Mutations in a minibinder against an Amycolatopsis DUF4232 protein

The target was a DUF4232 domain-containing protein from Amycolatopsis, possibly a single domain of it.

Target sequence: MTASGLPACPASQLSGRLRPGSPEVGHRRATLEVTNRGDSPCALNGYGDLRLLGADARTVPTDAWRQPHPAATEVVLDPGEAAVRELRWSARPGKGEPADGPCQPEAVRLEVTPPDQAESFGVPWSLGPVCRGGWIAGGAFTESTSNARP

Starting binder sequence: GELSEEEQEELDIAWSEFMDFMMEDEDIVSYAKKDKKFKKLVKNMSEDEIYDFVDDVQKEYMKKLDKNPKIPPSPDNFYKFLEKKLKEKAAQ

This is the structural model for those sequences.
């Protein structure tokens, strides 16, 4: 149960997509948008977990980090509503990684475990290798808001 | 009240830049190997041991910042924390 008295969103009630940000040298950014595809409200509070998967459902090394600002707050999702996490990751090879080819095996899927849940759902990943052993950081879930993107 | 929009944007920028700094563990390790003070503290550690220790300290420091998310993060304060942890290790 969450502070609102609603159940925490189970993975089976969620779907997600990634909206890439502008590319930068050495670093990449994307918005993970997660939608309540069920028929009842639920809540998200915090971070959950992320794991990168390759083409054969093999785990790609992943080292997920939490960005603690803005502070986590509860996000209530009515059916059809979305929450977002802002993600960033390294595109610069880390310790022991090839400098002249892909730093890691390329992921094809991001496996997302919602806060306080054991089960996950998948999101297609087409954003390239995640370097430094899969170093990927994100803020907590926040309400989906308009931003300045065209 | 709370932070102004301008102050909030500055904090967002500081966190974004700090997370980029934390990603660059090669630069942090290189600094520790070259800086006069840190060089002495890591003298008996292999490069892999330094990377692993920095990773542990980064995680501990992030937990510390999670308790106070309105305080802007700072690379200088990270290096002070790293120095403290290296001195604690050397005293054991």

All structures and effects described here were computed rather than measured, and may not reflect real binding.

The first mutant carried D20->K in the binder's first helix, and its interface was predicted to be less stable than that of the starting design, which remained the parent. D20 had rested against target H27 and formed salt bridges with target R29 and R88. The lysine still touched R88 and found a salt bridge with target E24, but one new ion pair probably could not repay the loss of two and the placing of a positive charge near arginines.

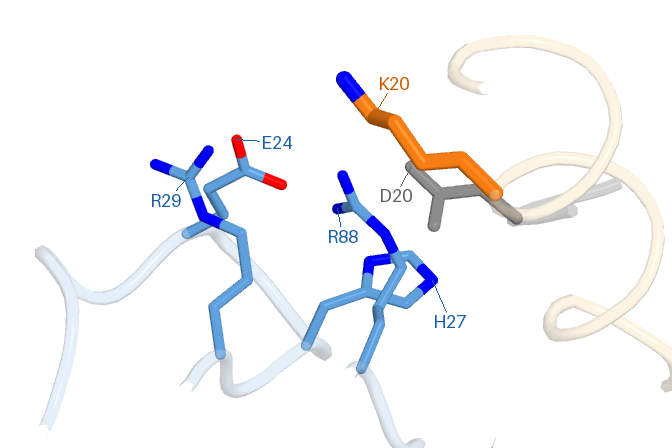
D20->K with target E24, H27, R29 and R88, showing the old side chain in gray, the new one in orange and target residues in blue. Dashes in these pictures mark polar contacts in a single prediction; some don't hold up in repeat predictions, and the text doesn't count them.

The binder bearing W15->R and D25->L was predicted to engage the target about as tightly as the parent, and neither mutation was kept. W15 had lain across target Q67, P68 and H69, whereas the arginine reached only P68. In the second helix, L25 touched target R132 but could not reproduce the aspartate's salt bridge. The binder shifted, bringing its D12, I13 and S16 into new contacts with target P68 and H69, which may have offset the losses.

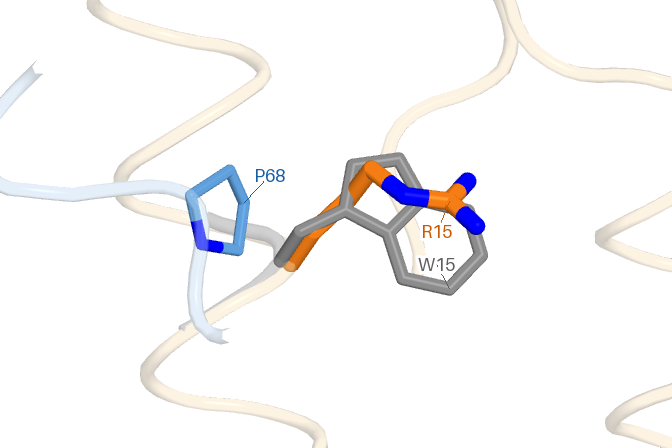
W15->R with target P68, the old binder laid onto the new pose.

For Y51->K, in the fourth helix, predicted affinity was essentially unchanged, and the parent was retained. Neither side chain made a lasting contact with the target in this background.

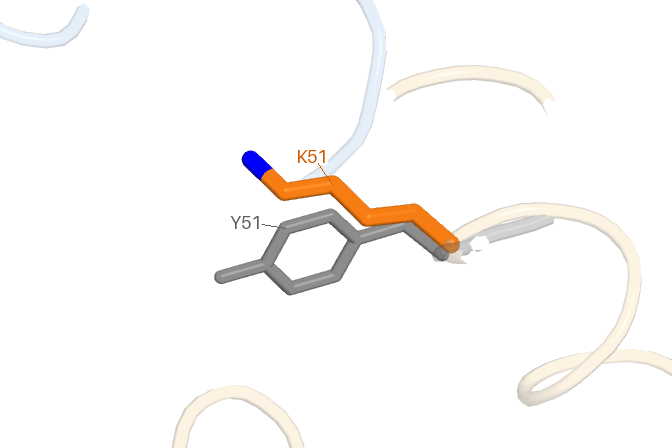
Y51->K, the old binder laid onto the new pose, with no target residue near enough to draw.

The interface after M19->E and Q58->F was predicted to be far less stable, and the pair was discarded. M19 had nestled among target Q67, R88 and W135, and Q58 had hydrogen-bonded to target R132. The mutant could not be placed on the target with confidence, so its contacts are unknown. Burying a carboxylate is generally costly, and phenylalanine cannot replace an amide's hydrogen bond, so either change might have been responsible.

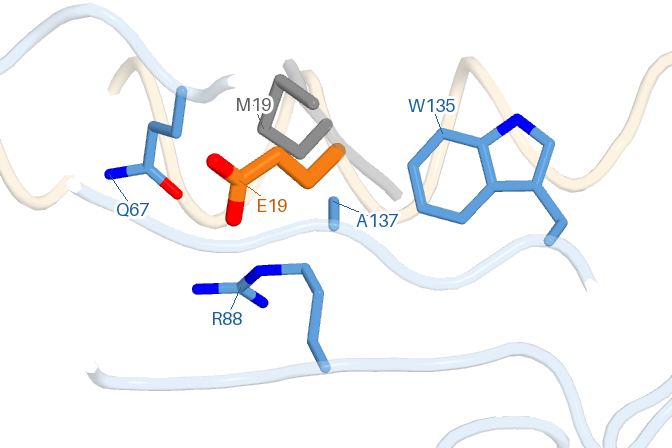
M19->E with target Q67, R88, W135 and A137, the mutant laid onto the earlier design's pose.

With D66->I, in the fourth helix, the binder was expected to hold the target more tightly, and this mutant became the parent. The aspartate had only grazed target P68, and the isoleucine only grazed target R66. Elsewhere, binder E24 settled against target H27, while the backbone of binder M22 lost a hydrogen bond to target R132. These small changes do not readily explain the gain.

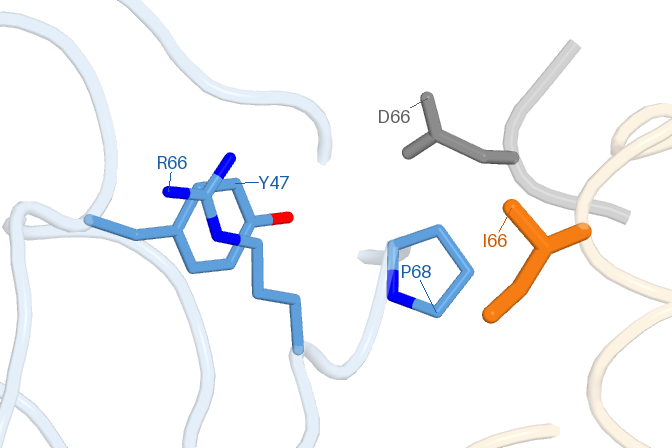
D66->I with target Y47, R66 and P68.

The next mutant combined D52->E and Q58->K. Its predicted affinity fell steeply, and it was dropped. E52 preserved the contact with target K95 and added a salt bridge to it. K58 lay against target W135, but it replaced a hydrogen bond to target R132 with a positive charge close to that arginine. Binder D25 and Y51 also lost interactions with target R92, although binder E24 gained one. Repulsion at position 58 is the likelier cause, but it was not tested alone.

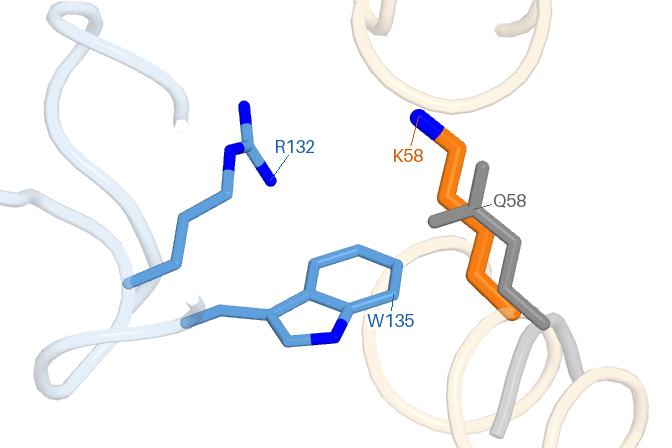
Q58->K with target R132 and W135.

After E24->L and K59->R, the modelled interface was about as stable as before, and the parent stood. In the loop following the first helix, binder E24 had hydrogen-bonded to target H27 and the backbone of G26, while lying close to the like charge of the target's own E24. Leucine removed both the bonds and that charge, and simply leaned on G26. R59 kept the lysine's salt bridge to target D63 and its contact with W65. It also reached target W135 and hydrogen-bonded to the backbone of R132, at the price of approaching another positive side chain. Gains and losses may have cancelled at each site.

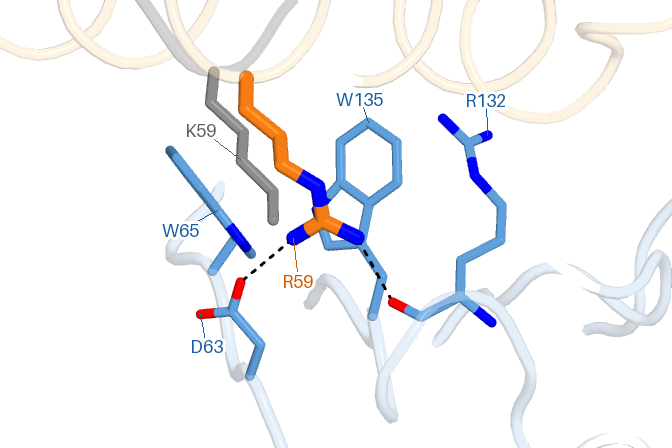
K59->R with target D63, W65, R132 and W135.

The binder bearing L11->K and D20->P was predicted to bind far more loosely than the parent and was set aside. K11 touched target H69 as the leucine had. P20, however, gave up the hydrogen bond to target H27 and both salt bridges, scarcely reaching R88. The binder moved, and its S16 and M19 lost their hold on R88 too. Proline disrupts helices, which may have compounded the loss of the acid, though a contribution from K11 cannot be excluded.

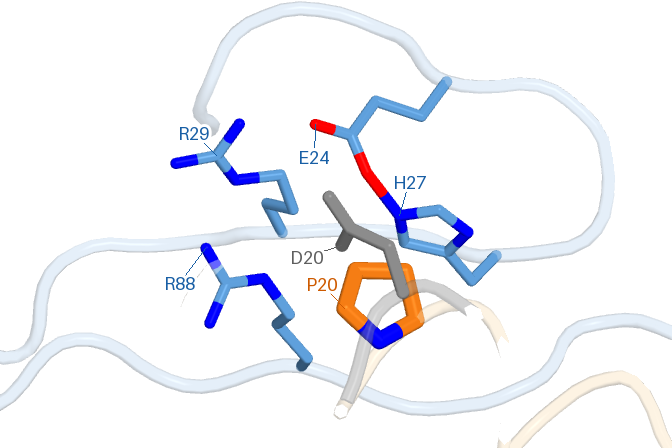
D20->P with target E24, H27, R29 and R88.

Y51->H with K59->L brought a large drop in computed affinity and was not carried forward. In this parent Y51 lay against target R92, and histidine did likewise. L59 abandoned the salt bridge with target D63 and the contact with W65, turning instead to W135. Hydrogen bonds from binder S16 to target R88 and from binder D20 to target H27 also disappeared. The earlier tolerance of arginine suggests that position 59 suits a long, basic side chain, but H51 may have shared in the loss.

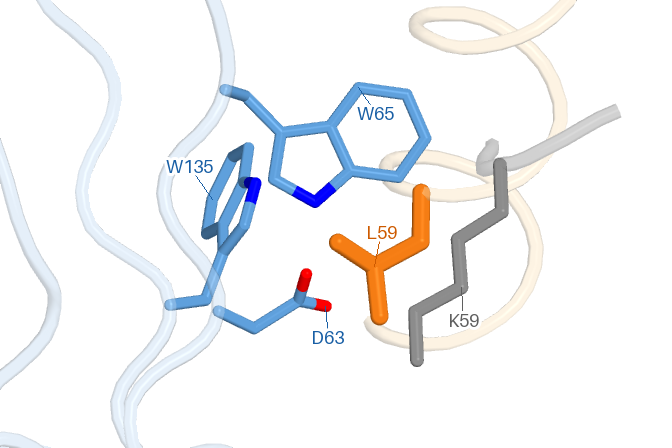
K59->L with target D63, W65 and W135.

The interface after M19->S and D25->E was predicted to be less stable, so the parent was kept. Serine hydrogen-bonded to target Q67 but lacked the methionine's packing against Q67 and R88. D25 had by now formed salt bridges with both target R92 and R132, and the longer glutamate held only R132. Each mutation thus surrendered something, and their effects could not be separated.

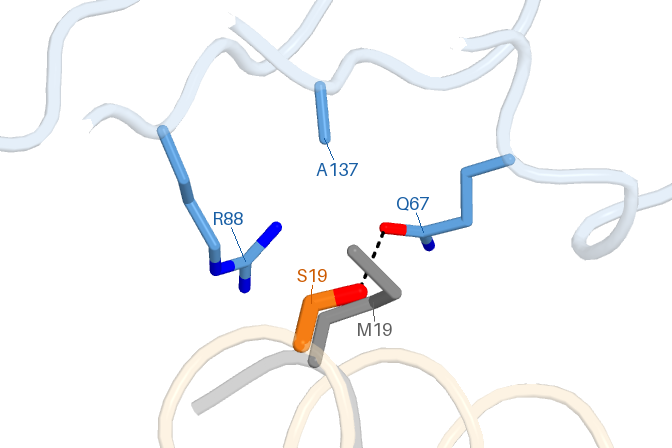
M19->S with target Q67, R88 and A137.

Carrying Q58->F and K59->P, the binder was expected to engage the target much less tightly, and both mutations were rejected. F58 lost the hydrogen bond to target R132 and only brushed W65. P59 still touched target W65 but had no charge to offer D63. Two neighbouring polar interactions were therefore gone, and a proline in mid-helix probably added strain.

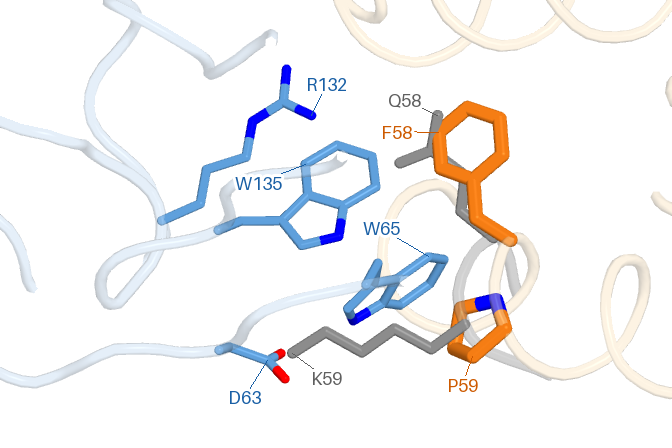
Q58->F and K59->P with target D63, W65, R132 and W135.

For E26->Q, in the second helix, predicted affinity rose, and the mutant became the parent. The glutamate had touched target R92 without forming a salt bridge in this background, whereas the glutamine lay against target V25. Binder E24 gained a hydrogen bond to the backbone of target H27, and binder M23 lost contact with target S90. Removing an unpaired charge from a run of three acidic residues may have helped this segment settle against the target.

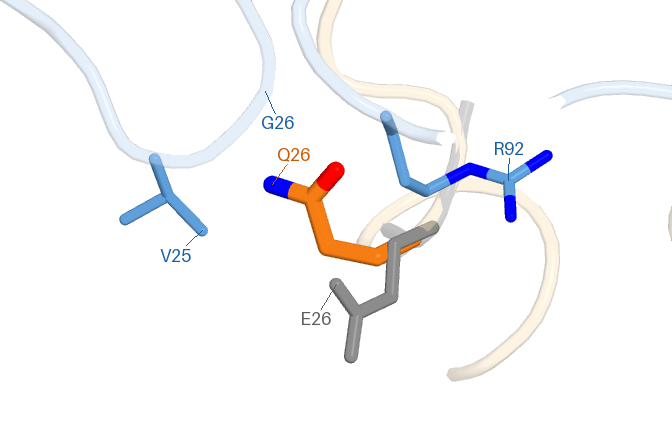
E26->Q with target V25, G26 and R92.

With P75->K, in the fifth helix, the modelled interface was about as stable as the parent's, and the mutation was not adopted. Neither residue had a persistent partner on the target. Binder Q26 lost contact with target V25 at no evident cost, suggesting that this contact alone did not account for the glutamine's benefit.

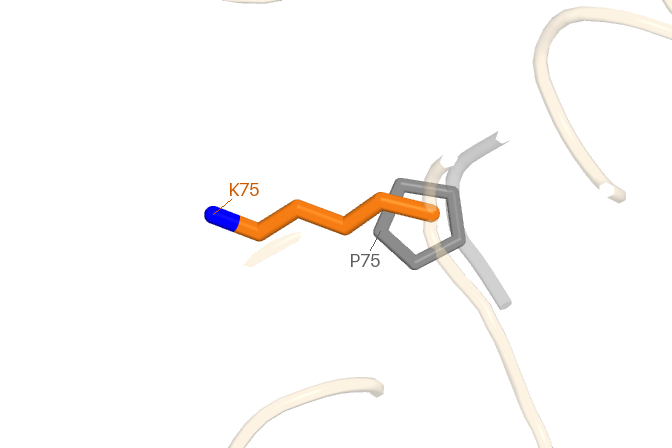
P75->K, with no target residue near enough to draw.

The binder bearing E24->D and M62->L was predicted to engage the target more tightly and became the parent. The shorter D24 made fewer contacts than the glutamate, but it kept hydrogen bonds to target H27 and the backbone of G26 and no longer crowded the charge of target E24. It thus appeared to relieve repulsion without sacrificing those bonds, as leucine had done. L62 lay against both target W65 and W135, where methionine had reached only W65. Binder Q8 lost its hydrogen bond to target H69. Either mutation, or both, could have produced the gain.

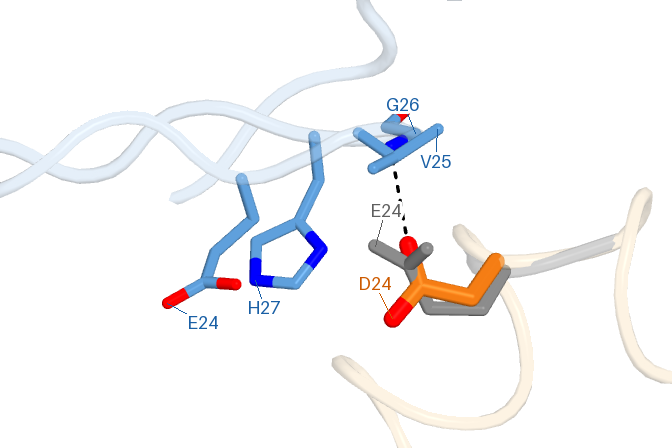
E24->D with target E24, V25, G26 and H27.

Y51->I lowered the computed affinity and was not kept. Tyrosine had lain against target R92, an arrangement that suits an aromatic ring and a guanidinium group, whereas isoleucine touched target G94 instead. Binder D55 and K59 gained salt bridges to target R92 and D63, respectively, but binder M23 and D24 lost their hold on target H27, and D24 also on G26. The tyrosine seems to have mattered once it reached R92, which would explain why it could be replaced earlier, when it had no steady contact.

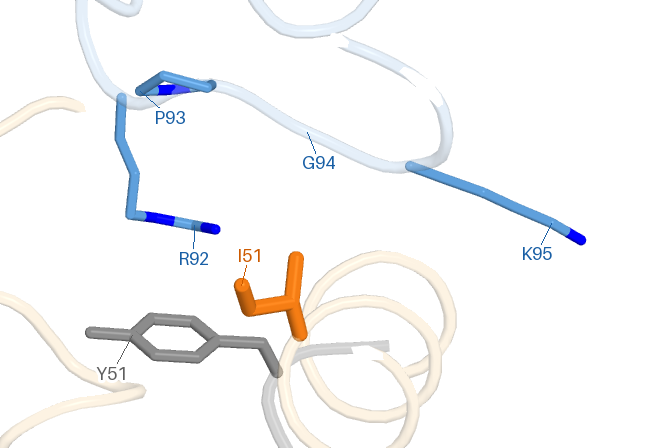
Y51->I with target R92, P93, G94 and K95.

The best design overall carried E24->D, E26->Q, M62->L and D66->I. It was predicted to bind far better than the starting design, with a confidently modelled interface.

Final binder sequence: GELSEEEQEELDIAWSEFMDFMMDDQDIVSYAKKDKKFKKLVKNMSEDEIYDFVDDVQKEYLKKLIKNPKIPPSPDNFYKFLEKKLKEKAAQ

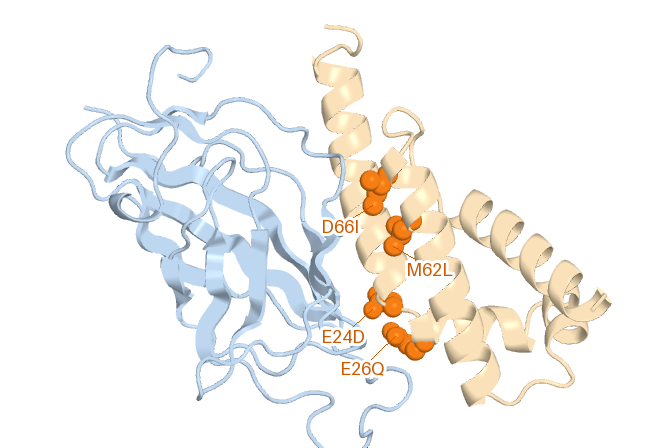
The whole final complex, with the target in pale blue, the binder in pale orange and side chains that differ from the start as orange spheres.

The predictions favor a binder that covers this target's exposed tryptophans with nonpolar side chains and meets its arginines with acidic or neutral polar ones. In the final model, binder M19, M23 and L62 surrounded target W135, while L62 and I66 lay on target W65. Binder L11 and W15 covered the target loop from Q67 to H69, although replacement of W15 was tolerated in one shifted complex.

Among the polar positions, the clearest preference was for an acid at binder position 20, facing target R29 and R88. The predictions also favor neutral glutamine at 26 and, in the later designs, tyrosine at 51 against target R92. Evidence from paired mutations, which is less certain, supports aspartate at 24 for target G26 and H27, aspartate at 25 for R92 and R132, glutamine at 58 for R132, and lysine or arginine at 59 near D63 and W65. They argue against positive charge at 20 or 58, phenylalanine at 58, a small polar or acidic residue at 19, and proline within the two main contacting helices.